# Shaping a nanobody against a DUF1896 protein

The starting design is a 123-residue nanobody that sits against helices and adjoining loops of its target, a DUF1896 domain-containing protein. Every structure and outcome here is a computed prediction, untested by experiment.

Target: MKSTEKKELSHFRLKLETYLNEHFPEMSGNNPFITARSDEALTAYCDAVAQGFSHPEAESMASEVLYQGLHFSRYDTLVSVLEREFEQELPSPLPERLAPILLKNKAIQSVFAKYDLTDDFEASPEYEHLYTELTGTIVLLIESNHLPTIGGGNDTV

Starting nanobody: EVQLVESGGGLVQPGRSLTLSCAASGFTFSTSTMGWYRQAPGKQRELVAAIGRRTAFYADSVKGRFTISRDNAKNSIYLQMNSLRPEDTALYYCAKIDFSASLDLVFTRKDYWGQGTQVTVSS

The predicted pose of the binder on its target:
Amino acid sequence: MKSTEKKELSHFRLKLETYLNEHFPEMSGNNPFITARSDEALTAYCDAVAQGFSHPEAESMASEVLYQGLHFSRYDTLVSVLEREFEQELPSPLPERLAPILLKNKAIQSVFAKYDLTDDFEASPEYEHLYTELTGTIVLLIESNHLPTIGGGNDTV
Amino acid sequence: EVQLVESGGGLVQPGRSLTLSCAASGFTFSTSTMGWYRQAPGKQRELVAAIGRRTAFYADSVKGRFTISRDNAKNSIYLQMNSLRPEDTALYYCAKIDFSASLDLVFTRKDYWGQGTQVTVSS
């Protein structure tokens, strides 16, 4: 691998890792995915340059490949529901602390599984149905005491 | 003091409709999550429907038949019950669903309940 390509691969890898830490924390340790997707973005960049596109154009085309299928975030959606519907009960930073726990919860997973969460899902009419069902499921989990606590669970897993 | 007063219960035939009402006082109603629970003889109390600031949700057993609504000007919630079945027979409670959470995500429930209104569905 040439030194220039090694620098560009490190660039795309860092961009993807940063993005996953912020919007897809459940994926942030998935090194096989990060490596494969970073390689695909590098390939798209190099192909664009070989076809005569400018550096900004090639970067844009590579970024489109890099983030494909990552424009709808389950984590961001849960944080939004918690912040908007439970503003008084769950002040900052509680939404960000609770959302990762909810991502692992089977009832919450079942709600997300009902929908085809494509990159344009947030613009679809089905988004409001998902939002409403997530809100209700969270209330039911709290009512039934089925949410493990961060400090109270004493679970090393 | 939180007070919740249910009304509108009664005896109805299967397939008919009934509207329950709940008048609330003693708290900031417009930002509170409110709900309807029911308890049949010998069974545990179960959530039927709840309504928050922006959204409502329903137990699977009543989805499509029951509708919860709120009127913040009257500090009231309602339960429209359509296509009633004998298994809907229960004492129905209005509730203020409340909780608080510590920074360690320890949840404390603070629910308040009314006295209940009886709904009996039989021929």

Numbering is sequential along each chain, and residues belong to the nanobody unless marked as the target's. In CDR3, F99, L105 and F107 cover a hydrophobic patch that includes target L90, L98 and I142. In CDR2, R53 and R54 form salt bridges with target E87 and E85, while framework Y37 hydrogen-bonds to target E143.

## F99Y

Is the F99Y mutant predicted to bind less well than the start?

Result: Yes, far less well. F99 nestles among target F86, E89, L90 and I142, whereas the mutant has no reliable placement. The added hydroxyl is probably costly to bury there.

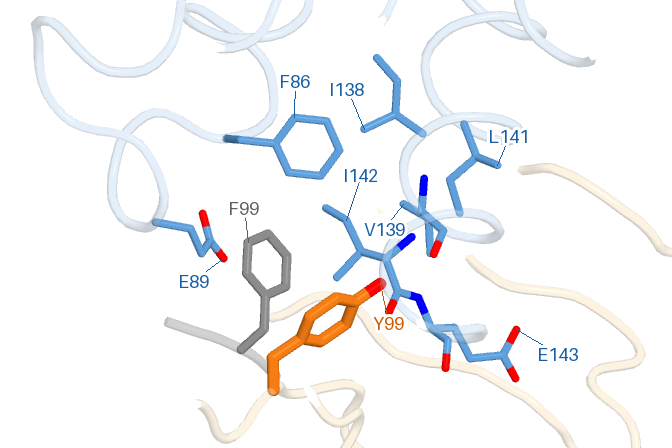
F99Y overlaid on the earlier pose, with the old side chain gray, the new one orange, and target residues including F86, E89 and I142 blue. Only one of the repeated predictions is pictured each time, with dashes for its possible hydrogen bonds; only those that persist from model to model count as bonds in the text.

## G52H

Is G52H tolerated without loss of affinity?

Result: Yes, and predicted affinity even improves. Glycine makes no lasting contact, but histidine hydrogen-bonds to the target's E85 backbone and rests against its F86 and V139. Filling this space seems to outweigh losses nearby, including R53's salt bridge to target E87. This mutant becomes the running best.

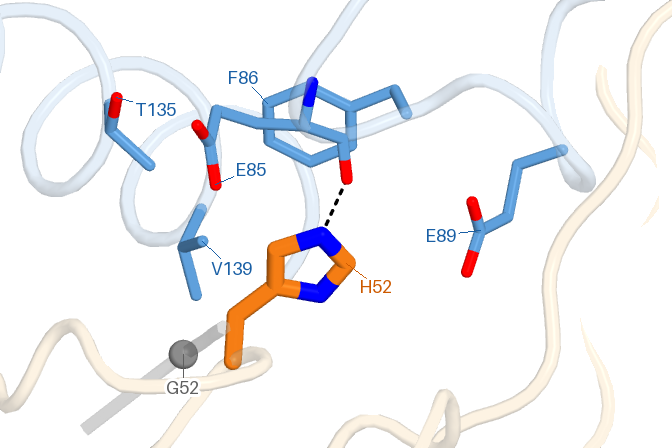
G52H beside target E85, F86 and V139.

## H52R

Would H52R make binding worse or better?

Result: Worse, by prediction. Arginine keeps the bond to the target's E85 backbone and adds a salt bridge to its E89, but leaves its V139. R53 also loses its bond to target E85, so fit may matter more than charge.

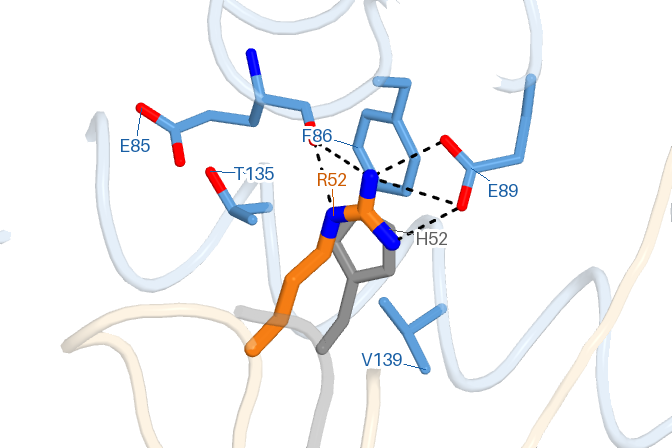
H52R beside target E85, E89 and V139.

## K110N

Does the K110N mutant bind less well than the running best?

Result: No, it is predicted to bind about as well. Neither side chain holds a steady contact with the target, which may explain the indifference. K110 stays.

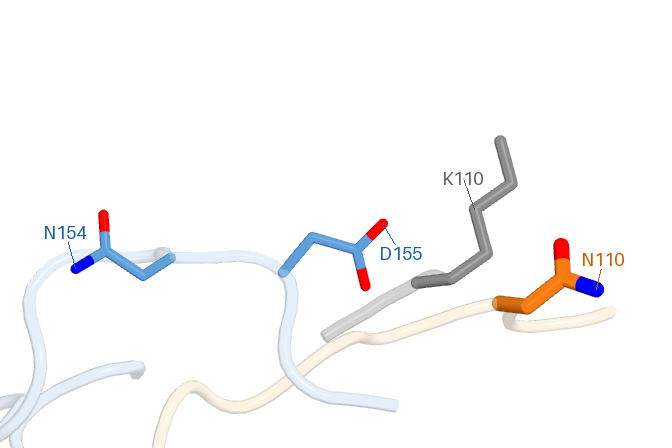
K110N near target N154 and D155.

## L103D

Can the nanobody take L103D without losing affinity?

Result: Yes, computed affinity is about unchanged. Leucine lies against target P93 and bonds through its backbone to target R97, while aspartate only grazes target L94 and R97. Attraction to that arginine might offset the loss. L103 stays.

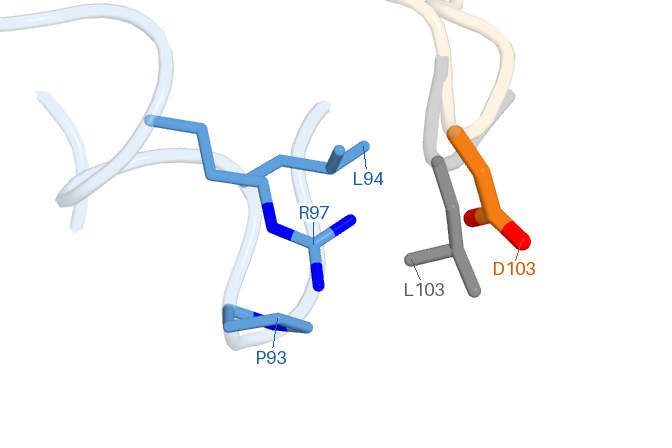
L103D near target P93, L94 and R97.

## F57S+F107L

Would F57S+F107L weaken binding or strengthen it?

Result: It strengthens predicted binding. Serine keeps phenylalanine's contacts with target G136 and L140 and adds a hydrogen bond to that glycine's backbone. At 107, packing against target L90, L147 and I150 gives way to a light touch on target I142. Neither change can be credited alone, and both enter the running best.

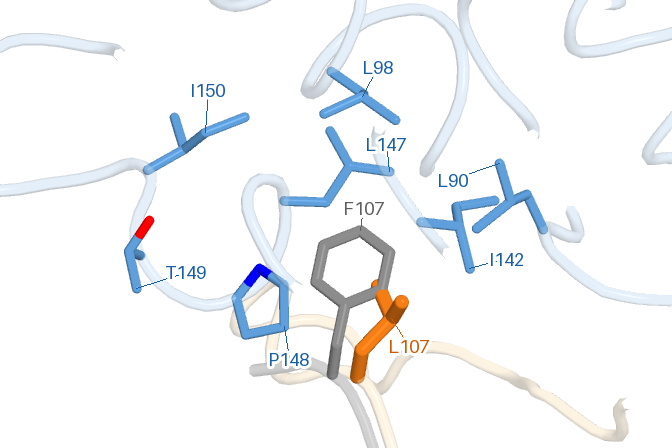
F107L among target L90, I142, L147 and I150.

## I97L+F99M

Does the I97L+F99M mutant bind less well than the running best?

Result: Yes, modelled binding weakens. L97 packs against target I142 and E143, where isoleucine only brushes the latter, but M99 loses phenylalanine's contact with target F86. That aromatic pairing may matter, though the changes are not tested separately.

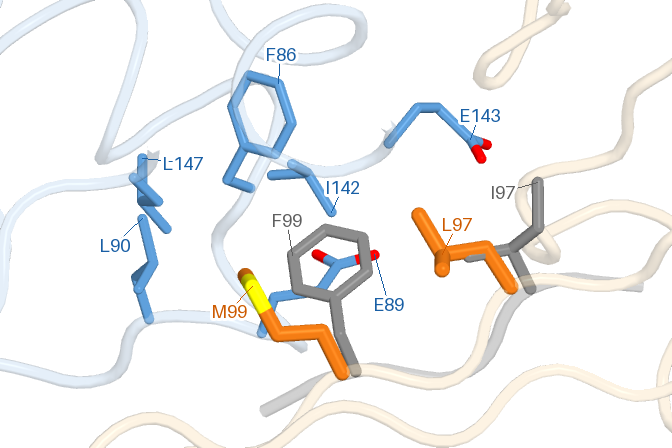
I97L+F99M beside target F86, I142 and E143.

## T31Y+H52L

Is T31Y+H52L tolerated without loss of affinity?

Result: No, predicted affinity falls sharply, and no dependable pose emerges. Leucine cannot supply histidine's side-chain hydrogen bond to target E85, and tyrosine adds bulk where T31 skims target Q88 and E89. Either could be responsible.

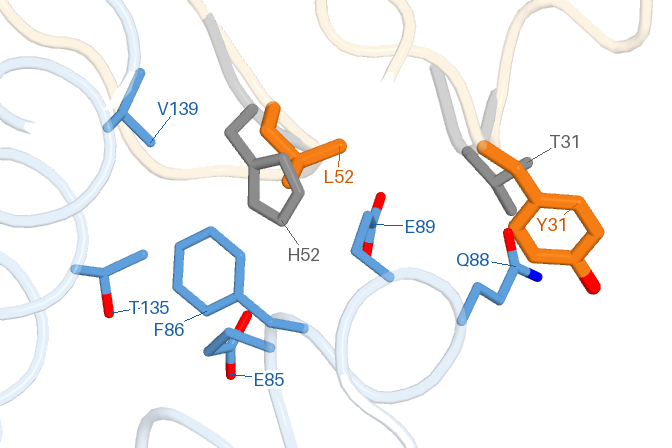
T31Y+H52L overlaid on the earlier pose, near target E85, F86 and Q88.

## T31S+H52R

Would T31S+H52R make this binder worse or better?

Result: Far worse, as computed. Like threonine, S31 scarcely reaches the target. R52 again trades target V139 for a salt bridge to target E89, and R53 swaps its bond to the target's E85 backbone for salt bridges. The new charge pairs apparently do not compensate.

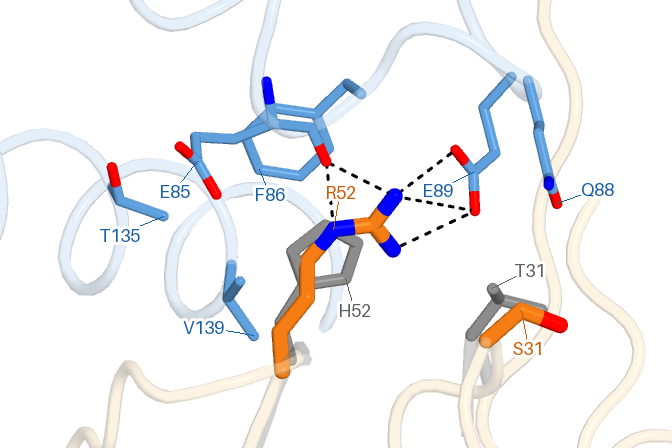
T31S+H52R near target E85, Q88 and E89.

## A50L+I97A

Does the A50L+I97A mutant bind less well than the running best?

Result: No, predicted binding is about level. L50 turns alanine's glancing contact into packing against target V139 and E143, while A97 loses isoleucine's faint touch on the latter. The effects may cancel or both be small. Neither change is kept.

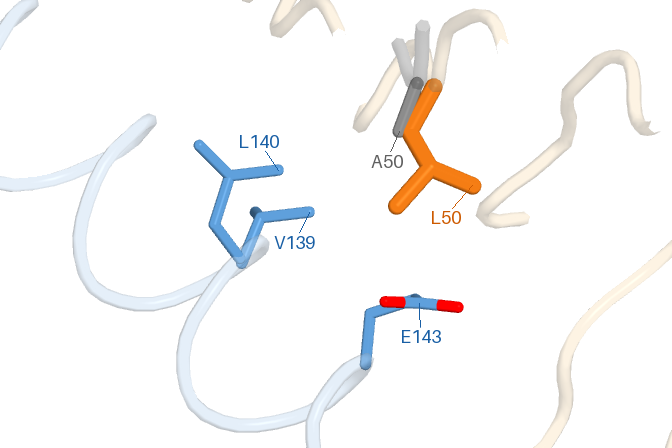
A50L beside target V139, L140 and E143.

## H52R with S57 and L107 in place

Is H52R tolerated on the present running best?

Result: No, predicted affinity is lost. This time arginine keeps histidine's contacts, including target V139, and also pairs with target E89. R53, however, loses its bond to the target's E85 backbone in every H52R mutant so far, making that the more consistent explanation.

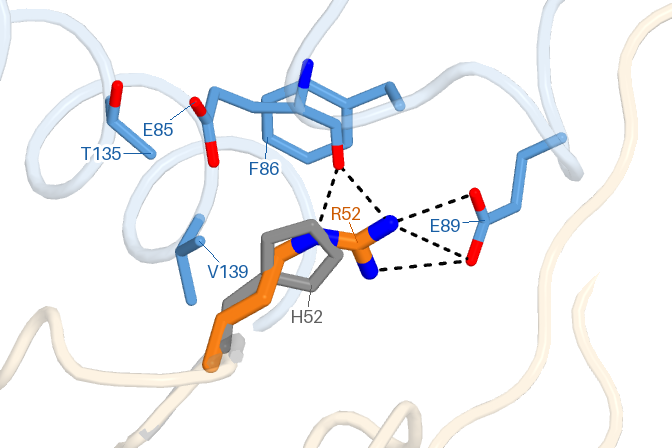
H52R among target E85, F86, E89 and V139.

## H52F+S102A

Would H52F+S102A hurt binding or help it?

Result: It is predicted to hurt badly, leaving no trustworthy pose. Phenylalanine offers a ring but lacks histidine's ability to bond to target E85. Since S102 only grazes target L94, position 52 is the likelier cause, though unproven.

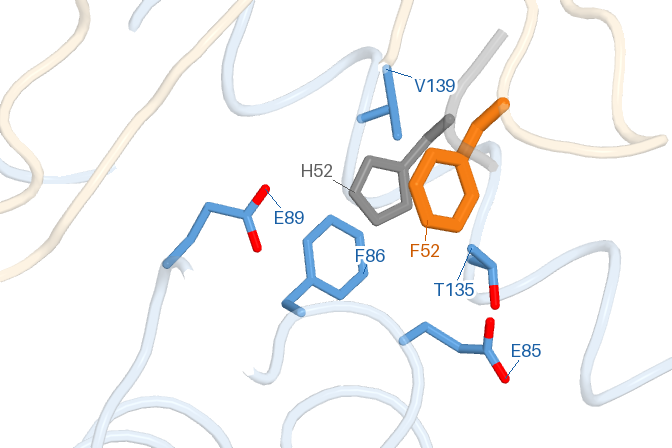
H52F near target E85, F86 and V139.

## L107I

Does the L107I mutant bind less well than the running best?

Result: No, about equally well in the prediction. Leucine brushes target I142, while isoleucine settles against target L147 and T149. The extra packing brings no evident benefit, and L107 stays.

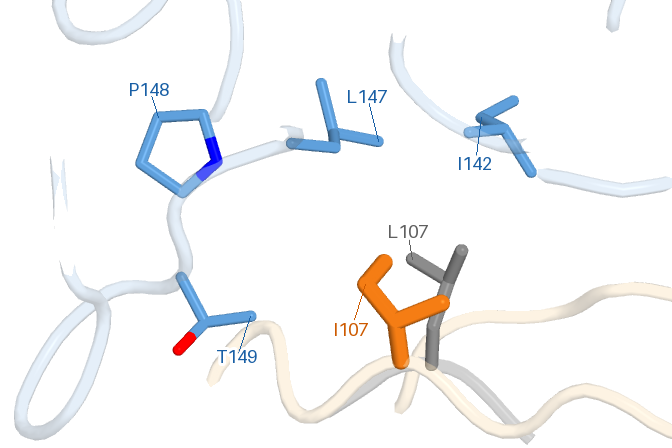
L107I beside target I142, L147 and T149.

## A101P+D104Y

Can the nanobody take A101P+D104Y without losing affinity?

Result: No, computed affinity drops steeply. Proline contacts target L94 but loses alanine's backbone hydrogen bond with target E89, plausibly because it has no amide hydrogen. Y104 removes a negative charge near target R97, and L103's backbone bond to that arginine disappears. Both changes may contribute.

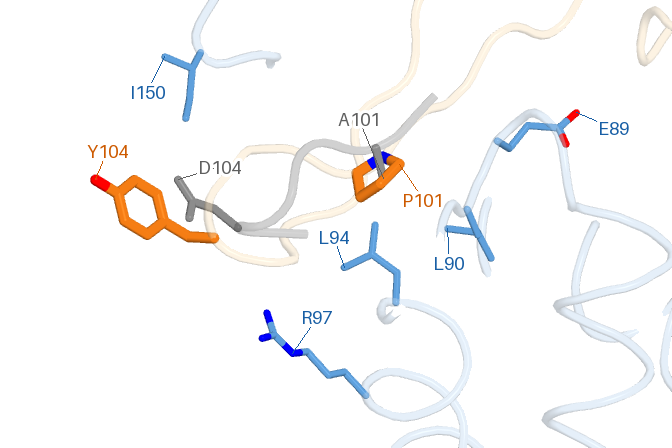
A101P+D104Y near target E89, L94, R97 and I150.

## D111K

Would D111K make binding worse or better?

Result: Better, by prediction. Aspartate has no stable target contact, whereas lysine lies against target E143 and forms a salt bridge with it. A positive charge likely suits this acidic spot, and R109 also gains packing against target I142 and N145. The change joins the running best.

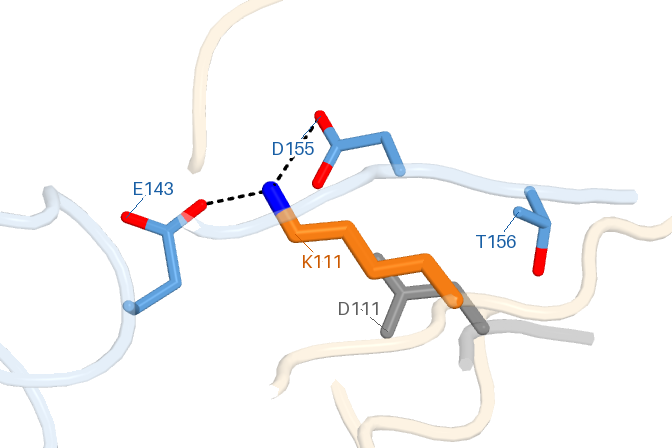
D111K near target E143, D155 and T156.

## T33P

Does the T33P mutant bind less well than the running best?

Result: Yes, predicted binding is far weaker. Threonine only skims target E89 and V139, and proline just the former, so direct contacts explain little. Proline may distort the backbone, and R53 does lose its bond to target R84.

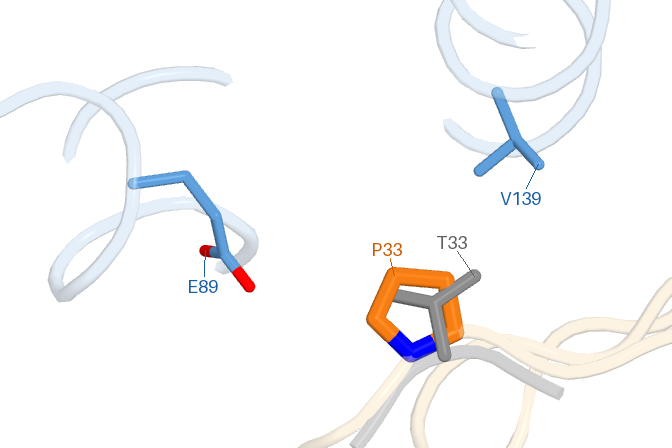
T33P near target E89 and V139.

## L107V

Is L107V tolerated without loss of affinity?

Result: Yes, modelled affinity holds about steady. Both side chains make only slight contact with target I142, G152 and G153, so there seems little to lose. L107 remains.

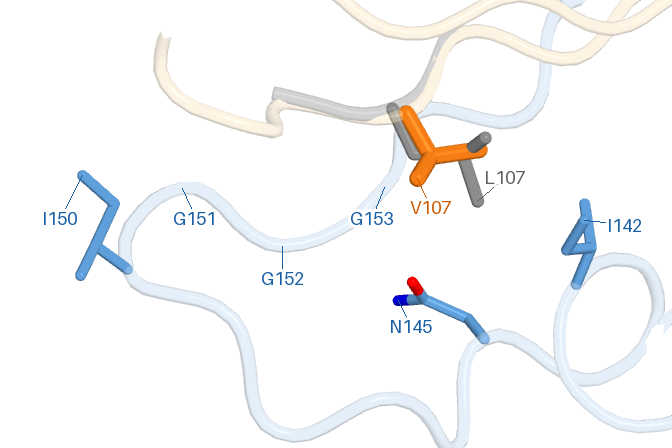
L107V near target I142, G152 and G153.

## H52F+A101V

Would H52F+A101V weaken binding or strengthen it?

Result: It greatly weakens predicted binding. Valine packs more firmly than alanine against target L90 and L94, and F52 still meets target F86 and V139, but the hydrogen bond to target E85 is gone. That loss fits the earlier H52F mutant, although neither isolates the change.

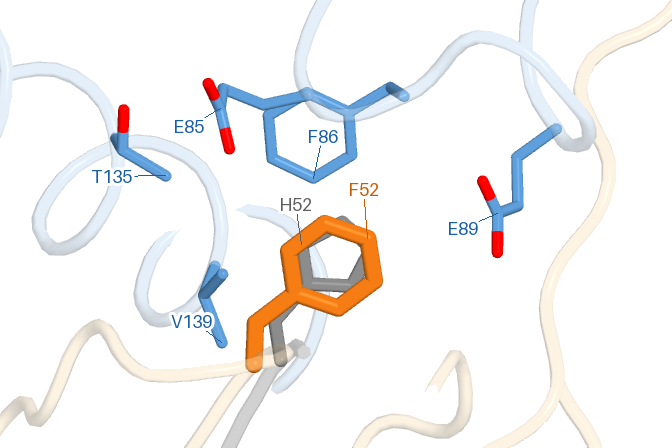
H52F among target E85, F86, E89 and V139.

## What this target wants

The best design overall is G52H+F57S+F107L+D111K. It is predicted to bind far better than the start, with moderate confidence in its interface.

Final nanobody: EVQLVESGGGLVQPGRSLTLSCAASGFTFSTSTMGWYRQAPGKQRELVAAIHRRTASYADSVKGRFTISRDNAKNSIYLQMNSLRPEDTALYYCAKIDFSASLDLVLTRKKYWGQGTQVTVSS

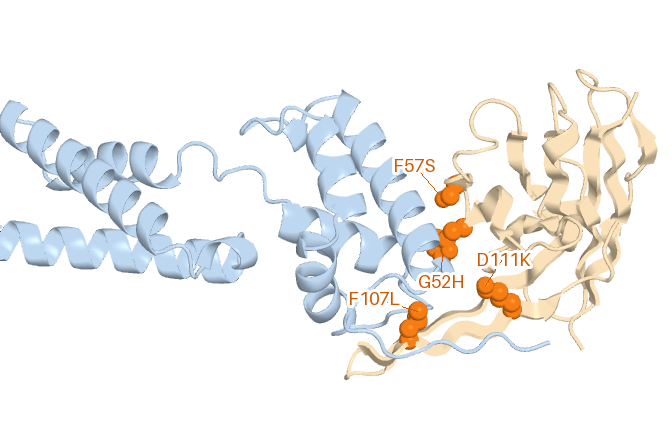
The final complex, with the target pale blue, the nanobody pale orange, and side chains that differ from the start as orange spheres.

The predictions favor histidine at 52, combining a bond to the target's E85 backbone with packing against its F86 and V139, while R53 bonds to the same stretch of backbone. They favor phenylalanine at 99 against target F86 and I142, and lysine at 111 joining Y37 and R109 around target E143. L105 covers the target helix at R97 and L98.

Smaller residues at 57 and 107 are favored as a pair, and 107 accepts leucine, isoleucine or valine. The predictions argue against tyrosine at 99, arginine at 52 and proline at 33. Paired changes also cast doubt on purely hydrophobic residues at 52, methionine at 99 and proline at 101. Extra packing or charge pairing appears a poor trade when it costs a hydrogen bond to the target's backbone at E85 or E89.